How does a nanobody grip a surface covered in negative charge? The site here, on a Rho termination factor N-terminal domain-containing protein from Araneoidea, is mostly helical and rich in glutamate and aspartate, with a few nonpolar side chains among them. Burying those acids strips them of water, a cost that any binder has to repay.

The target sequence: MAGIAKLKKDELKLVAEEIGLAVTESMKKSEIRRLIEESEVFINDNETVQDAIDQVLEEKKNQKSDQDGQIELERLKLERIKVELELAQLKANNTGISFDHGRKNETEVSMEVLIKSI

The starting nanobody: QVQLVESGGGLVQPGGSLRLSCAASGFTSIHHPTGWYRQAPGKQRELVARFFASGRERYADSVKGRFTISGDNAKNTVYLQMNSLKPEDTAVYYCNAYAYSAEDPRRGYRYWGQGTQVTVSS

This is the structural model for those sequences.
């Protein structure tokens, strides 16, 4: 059972607001916790406070999971762009070396090594 | 004086719908959790739905998907829309709210309405 003792300040603020308590911008974490713990609803209807805690934590978990997914998607897009840029650079180099007599193209060897190193 | 008045109960056939209202008076700008509870004959009063100050909602498992709690802060009223009613929903429905002391918001009282009868029967 999640209690209020482990909640962060922003979570405590959200819980207090859910149960109708006024929180000011100047209140410290400890002041918000005490406001909740001394409230009538905490003392006499603890089930309601537990429901509020659960709701706040679930909403934050869902928001973080959505944000983490979006960050990972953007990271993958950037990695794709990096690979495409490297490939375009290799193609430009290969075009400029196409007439090397009697030797295998160094750009072609470098591309094979790069692919293997990935 | 602080008063909660439920209305909207009645007799309805299985599968029918009702909308309960809980009007609050004597409250001075109080925005803390309200709820709907019900009590069937010979049973304990049980939570049906809870409405938090933010507008967030919680439901008993037995009513999820069928009942919806909502509020109108301008009218100081909380509603319970009950759809797909079943005979086991037959009960007296009560709303509750808190009134906090103006001097110390940590001190307050839990208030209940008189109740409104809901009967689901063919």
């Amino acid at each position: 059972m999640a209690g209020i003792a482990k909640l962060k300040k922003d979570e405590l603020k959200l819980v207090a607001e859910e149960i109708g308590l006024a929180v000011t911008e100047s209140m410290k974490k400890s002041e918000i916790r005490r406001l909740i713990e001394e409230s009538e609803v905490f003392i006499n209807d603890n089930e309601t406070v537990q429901d509020a805690i659960d709701q706040v934590l679930e909403e934050k978990k869902n928001q973080k999971s959505d944000q983490d997914g979006q960050i990972e998607l953007e990271r993958l897009k950037l990695e794709r762009i990096k690979v495409e840029l490297e490939l375009a650079q290799l193609k430009a180099n290969n075009t400029g070396i196409s007439f090397d007599h009697g030797r295998k193209n160094e750009t072609e060897v470098s591309m094979e090594v790069l692919i293997k190193s990935i | 004086q602080v008063q909660l008045v439920e209305s909207g109960g009645g007799l309805v056939q299985p599968g029918g719908s009702l909308r309960l209202s809980c009007a609050a008076s004597g409250f001075t700008s109080i925005h803390h959790p309200t709820g709907w509870y019900r009590q069937a004959p010979g049973k304990q009063r049980e939570l049906v739905a809870r409405f938090f100050a933010s507008g967030r909602e919680r439901y008993a498992d037995s009513v999820k998907g069928r009942f919806t709690i909502s509020g109108d802060n301008a009218k100081n009223t909380v509603y319970l829309q009950m759809n797909s009613l079943k005979p086991e929903d037959t009960a007296v429905y009560y709303c509750n709210a808190y009134a906090y002391s103006a001097e110390d918001p940590r001190r307050g009282y839990r208030y209940w309405g008189q109740g409104t009868q809901v009967t689901v029967s063919s």

All structures and effects on binding described here come from computer prediction, and none from experiment. Residues are numbered sequentially along each chain, without an antibody numbering scheme. Each variant is made from, and compared with, the best design so far, called the parent.

Problem. Binder Phe52, in CDR2, lies against target Glu18, Asp51 and Ala52, while Arg106, in CDR3, forms a salt bridge with target Glu38. What do F52W and R106N do together?

Solution. Predicted binding is reduced, and the variant cannot be placed reliably on the target. The larger ring may crowd the site, or the lost charge may matter.

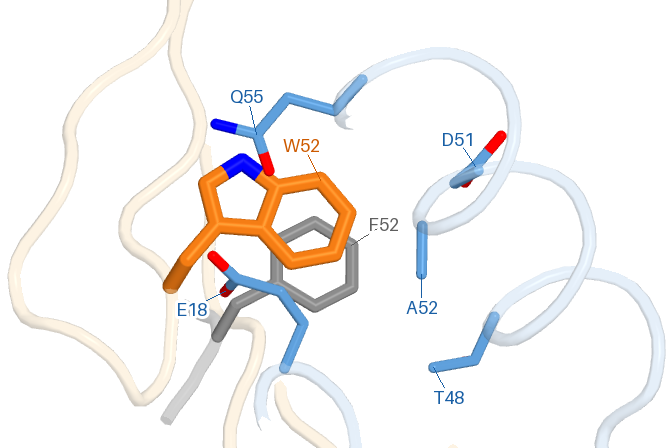
F52W near target Glu18, Asp51 and Ala52, with the old side chain gray, the new one orange and target residues blue. Throughout, dashed lines are the polar contacts of just the one model drawn; only those that persist from model to model count as bonds in the text.

Problem. In CDR2, Arg50 pairs with target Asp45, Glu47 and Asp51 and hydrogen-bonds to Thr48, while Ser54 hydrogen-bonds to target Glu18. How do the aromatic replacements R50Y and S54W fare?

Solution. The variant scores below the parent, and its position is uncertain. Tyrosine cannot balance a cluster of acids as arginine does, although the bulky tryptophan could also be responsible.

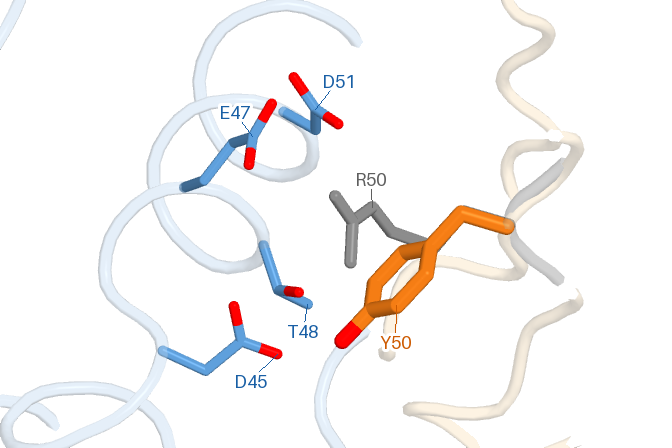
R50Y, overlaid on the parent's pose, near target Asp45, Glu47, Thr48 and Asp51.

Problem. R50Q puts a neutral amide at that same acidic cluster, and R58Y replaces a CDR2 arginine that hydrogen-bonds to target Gln55. What follows?

Solution. This pair is predicted to bind worse, with no dependable arrangement. Both variants lacking Arg50 fall short, suggesting that its charge matters, but neither tests it alone.

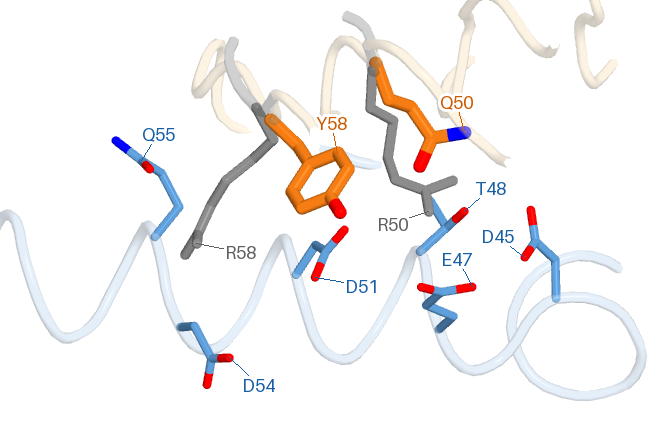
R50Q and R58Y, overlaid on the parent's pose, near target Asp45, Glu47, Asp51 and Gln55.

Problem. Arg110, in CDR3, rests against target Asp45 and forms a salt bridge with it. What is the effect of R110H?

Solution. Predicted binding is reduced, and no clear binding mode emerges. Shorter and mostly neutral, histidine probably gives up the salt bridge without gaining anything in return.

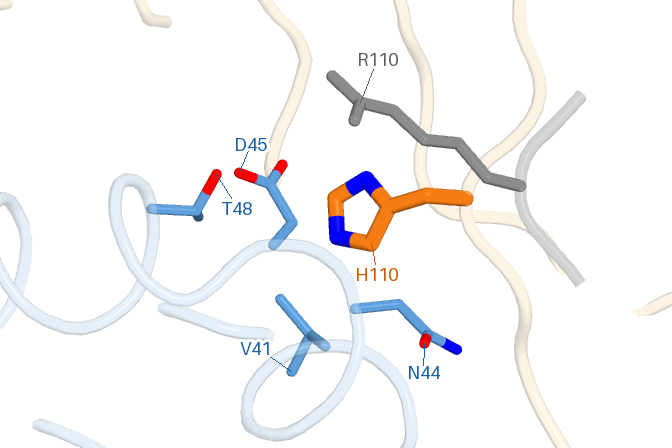
R110H near target Val41, Asn44, Asp45 and Thr48.

Problem. F52R puts a positive charge where the ring meets target Glu18, Asp51 and Ala52. R107N changes a CDR3 residue with no consistent target contact. How does this combination compare?

Solution. It scores below the parent and lacks a well-defined position. Despite the neighboring acids, position 52 may need a flat nonpolar face more than a charge, though an indirect effect of R107N remains possible.

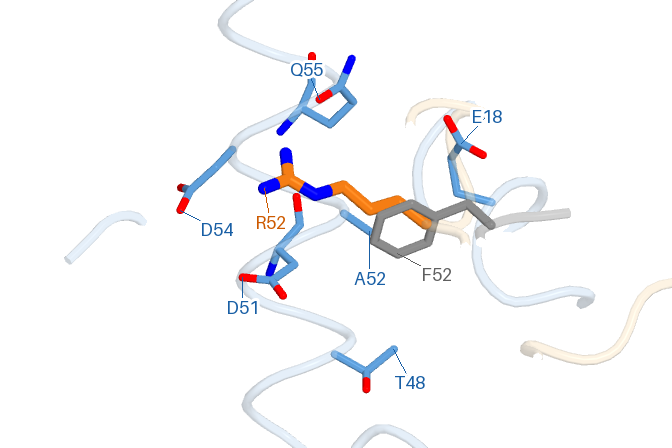
F52R, overlaid on the parent's pose, near target Glu18, Asp51 and Ala52.

Problem. F52S shrinks that same ring to a small polar group, and Y100I replaces a CDR3 tyrosine lying on target Leu21. What happens?

Solution. The variant is predicted to bind worse, and its placement is unresolved. Losing either aromatic surface could leave the interface poorly filled.

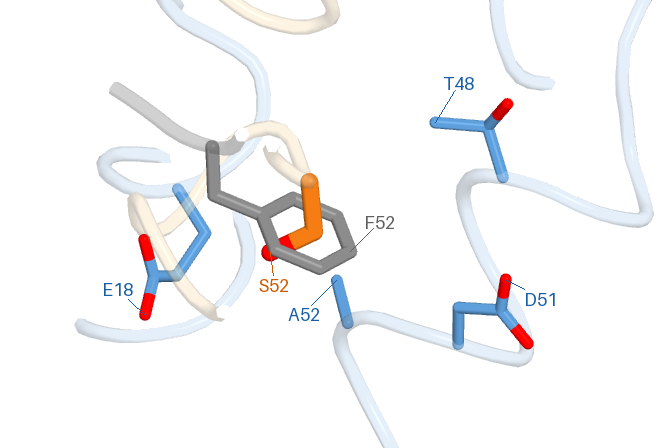
F52S, overlaid on the parent's pose, near target Glu18, Asp51 and Ala52.

Problem. Y100R alone exchanges the ring on target Leu21 for a charged chain. How does the design respond?

Solution. Predicted binding is reduced, again without a trustworthy pose. Leucine offers a charge no partner, so a ring plausibly suits this spot better.

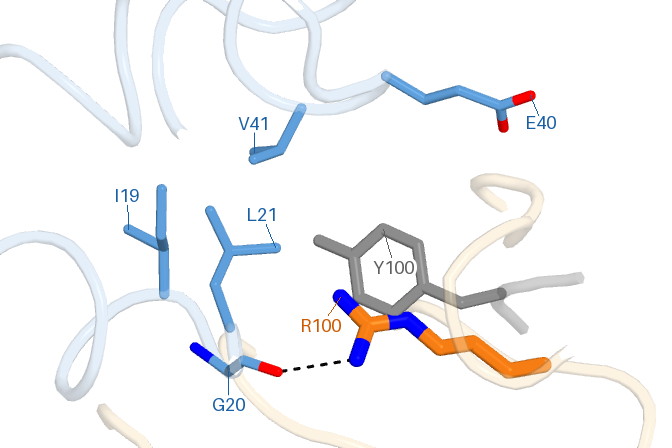
Y100R near target Ile19, Gly20 and Leu21.

Problem. In CDR3, G108Q adds a side chain where glycine only grazes target Glu40, and R110E reverses the charge paired with target Asp45. What results?

Solution. Predicted binding is greatly improved, and this variant becomes the parent. The nanobody shifts on the target. Gln108 hydrogen-bonds to the backbone of target Ile19 and Gly20 and rests on Leu21. Glu110 hydrogen-bonds to target Asn44 and, through a backbone bond, to Glu40, while framework Tyr37 takes up target Asp45.

These bonds seem to outweigh both the like charges of Glu110 and Glu40 and the lost salt bridges, including that from Arg50 to target Asp51. Neither mutation can be credited alone.

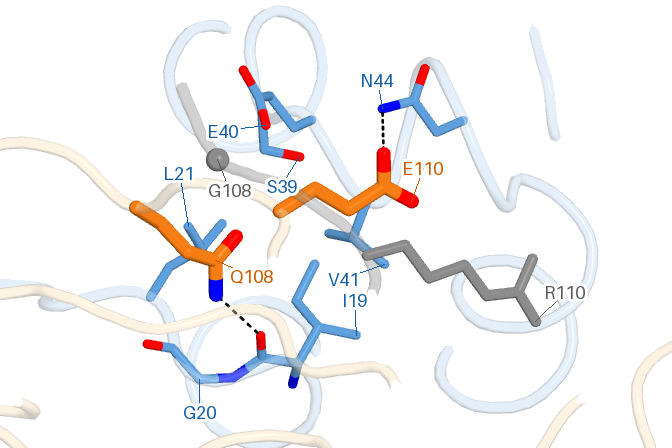
G108Q and R110E near target Ile19, Gly20, Leu21, Glu40 and Asn44.

Problem. Phe52 now lies on target Glu18, Thr48 and Asp51, and Glu110 engages target Glu40 and Asn44. What if both become tyrosine, through F52Y and E110Y?

Solution. The variant scores far below the parent. Tyr52 trades target Thr48 for Ala52, and Tyr110 leaves Glu40 and Asn44 to hydrogen-bond with Asp45. Arg50 loses its salt bridge to that aspartate, so the new bond probably comes at the expense of better ones.

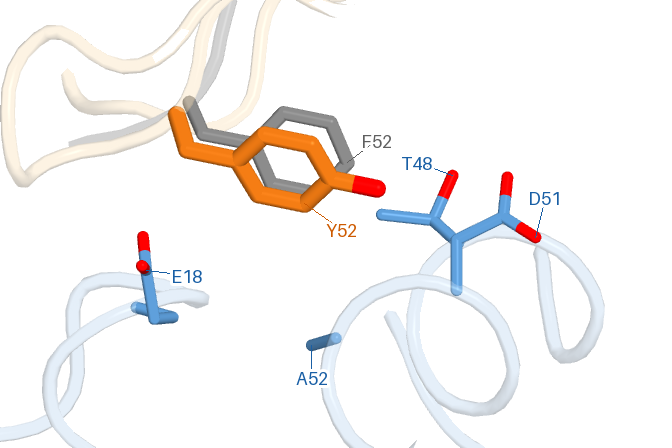
F52Y near target Glu18, Thr48, Asp51 and Ala52.

Problem. His32, in CDR1, makes no lasting target contact, and Tyr109, in CDR3, only brushes target Glu40. What comes of H32G with Y109H?

Solution. Predicted binding is improved, and both mutations are carried forward. His109 sits against target Glu40 and hydrogen-bonds to it, while Gly32 lightly touches target Ile19 and Gly20. Tyr100 loses its contact with target Leu21. The new bond is a plausible cause of the gain, but glycine may also help CDR1 settle.

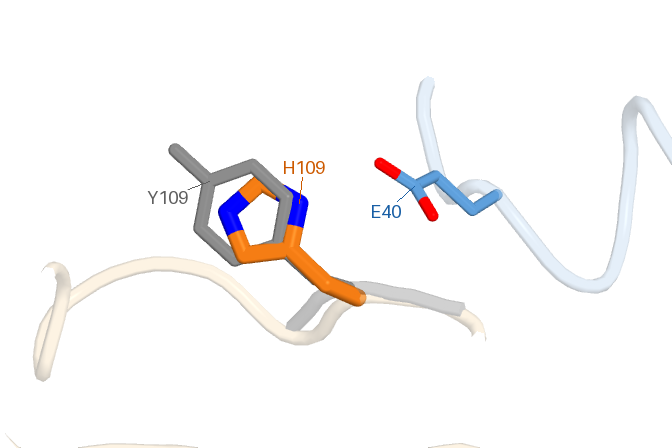
Y109H beside target Glu40.

Problem. In CDR3, Tyr98 covers target Glu40 and Val41, and Tyr100 now hydrogen-bonds to the backbone of target Ala22. How do Y98Q and Y100R perform?

Solution. The pair is predicted to bind much worse, and no convincing complex forms in the prediction. Two flexible polar chains probably cannot replace the rings' packing. Y100R was already unfavorable alone in the starting design.

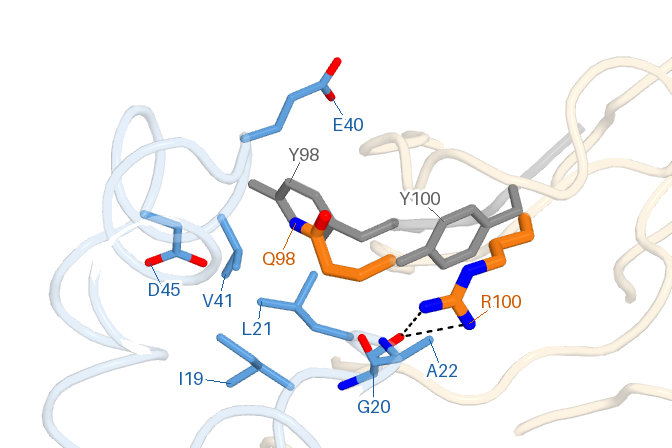
Y98Q and Y100R near target Leu21, Ala22, Glu40 and Val41.

Problem. F52Y adds a hydroxyl to the ring on target Glu18, Thr48 and Asp51, and E110L makes the partner of target Asn44 nonpolar. What is the net effect?

Solution. Predicted binding is sharply reduced. Tyr52 keeps its neighbors and adds a hydrogen bond to target Asp51. Leu110 retains the backbone bond to target Glu40 but loses Asn44, and Tyr37 releases target Asp45. Those losses may explain the drop, although F52Y accompanies both replacements of Glu110 and cannot be cleared.

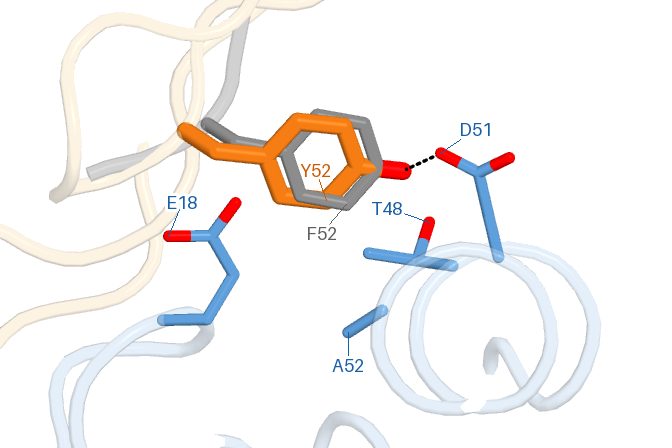
F52Y among target Glu18, Thr48, Asp51 and Ala52.

Problem. Y100F removes the hydroxyl from the tyrosine that hydrogen-bonds to the backbone of target Ala22. How much does that matter?

Solution. Predicted binding is essentially unchanged, and the parent is kept. Phe100 only skims target Gly20, the Ala22 bond disappears, and Gln108 loses its bond to Gly20. These bonds appear dispensable, and the contacts do not explain why phenylalanine is tolerated when arginine was not.

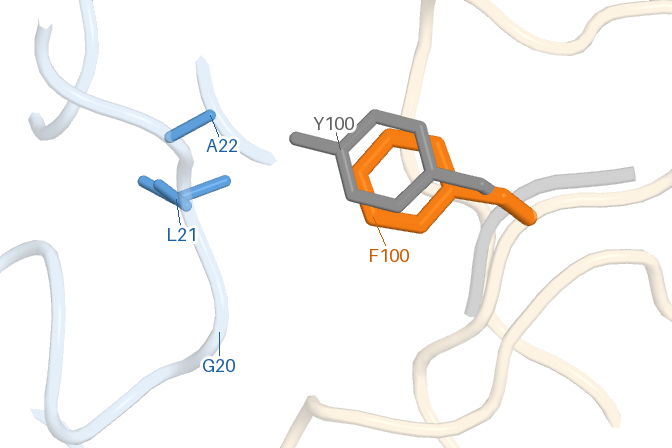
Y100F near target Gly20, Leu21 and Ala22.

Problem. Ala53, in CDR2, shares a backbone-to-backbone hydrogen bond with target Glu18, and Tyr98 lies on target Glu40 and Val41. Where do A53P and Y98L lead?

Solution. This variant scores far below the parent. Proline, which has no backbone NH, still touches target Glu18 but loses the bond. Leu98 reaches Val41 but not Glu40. Either loss could account for the result.

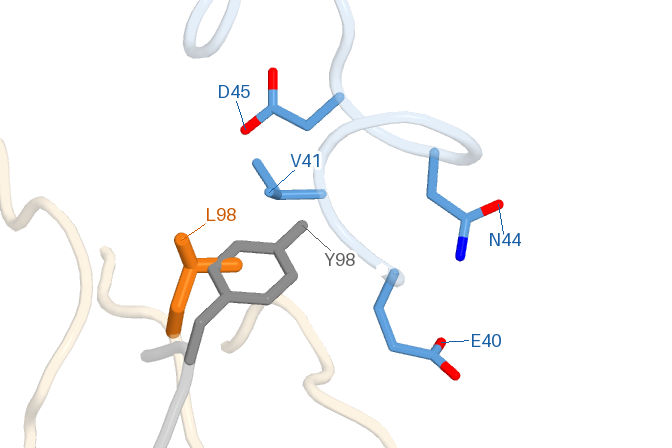
Y98L near target Glu40, Val41, Asn44 and Asp45.

Problem. Y98K alone replaces the ring on target Glu40 and Val41 with a positive side chain. What does the exchange bring?

Solution. The variant is predicted to bind far worse. Lys98 forms a salt bridge with target Asp45 but leaves Glu40. Arg50 switches from Asp45 to Asp51, and Arg56 loses its own bridge to Asp51. The added charge seems merely to reshuffle partners while sacrificing the ring's packing.

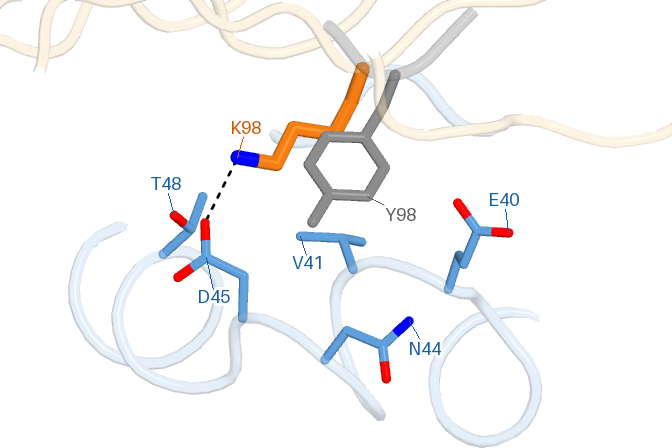
Y98K near target Glu40, Val41 and Asp45.

Problem. Pro33, in CDR1, sits against target Ile19 and Thr48. What does P33L do?

Solution. Predicted binding is improved, making this the new parent. Leu33 keeps both contacts and also reaches target Val41. The longer side chain probably fills this nonpolar patch more completely.

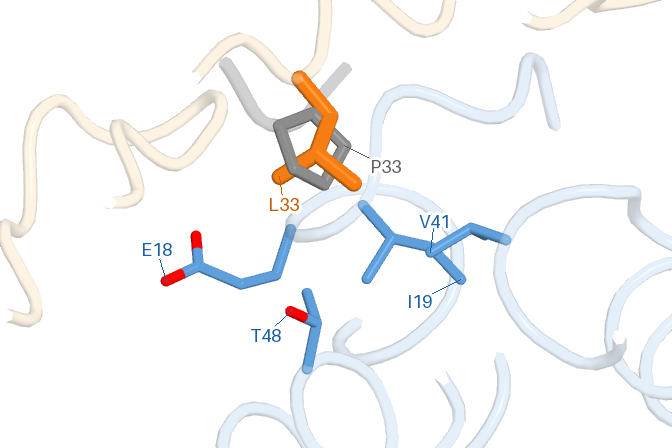
P33L near target Ile19, Val41 and Thr48.

Problem. Y98W enlarges the ring on target Glu40 and Val41. How does it compare?

Solution. It scores below the parent. Trp98 keeps both contacts, but Leu33 loses target Val41 and Glu110 loses target Asn44. The extra bulk likely displaces its neighbors.

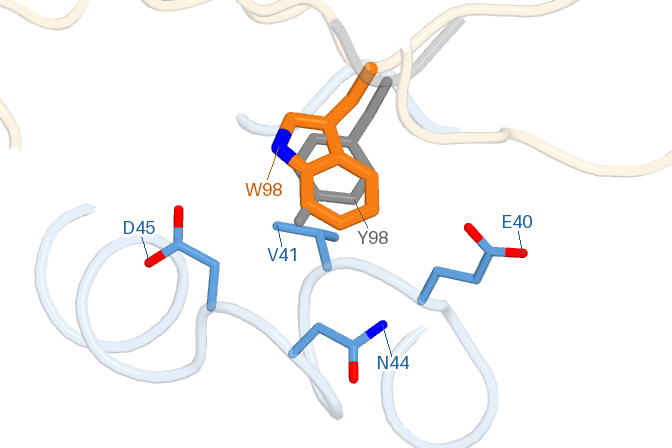
Y98W near target Glu40, Val41, Asn44 and Asp45.

The best design carries H32G, P33L, G108Q, Y109H and R110E. It is predicted to bind far better than the starting nanobody, with a confidently modelled interface.

Its sequence: QVQLVESGGGLVQPGGSLRLSCAASGFTSIHGLTGWYRQAPGKQRELVARFFASGRERYADSVKGRFTISGDNAKNTVYLQMNSLKPEDTAVYYCNAYAYSAEDPRRQHEYWGQGTQVTVSS

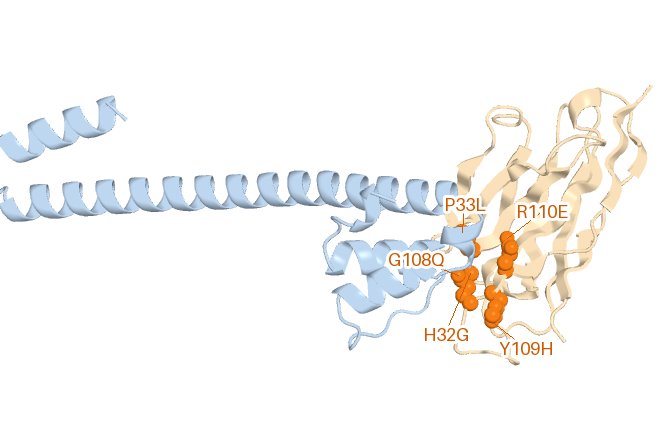
The final complex, with the target pale blue, the binder pale orange and side chains that differ from the start shown as orange spheres.

For this target, the predictions favor a snug nonpolar center surrounded by well-placed polar groups. Binder position 33 suits a leucine spanning target Ile19, Val41 and Thr48. Position 98 suits tyrosine over target Glu40 and Val41, and position 100 accepts tyrosine or phenylalanine. Phe52 is best retained, although it was only ever changed alongside other residues.

In the favored design, Arg50 pairs with target Asp45, Arg56 with Glu18 and Asp51, and Arg58 with Asp51. Ala53 and Ser54 hold target Glu18, and Tyr37 bonds to Asp45. CDR3 supplies hydrogen bonds from Gln108 to the target backbone at Ile19 and Gly20, from His109 to Glu40, and from Glu110 to Glu40 and Asn44.

The predictions argue against lysine or tryptophan at 98, arginine at 100, and combinations that remove Arg50, Glu110 or the backbone bond at 53. Even on this acidic surface, they give no reason to trade a well-fitted ring for another positive charge.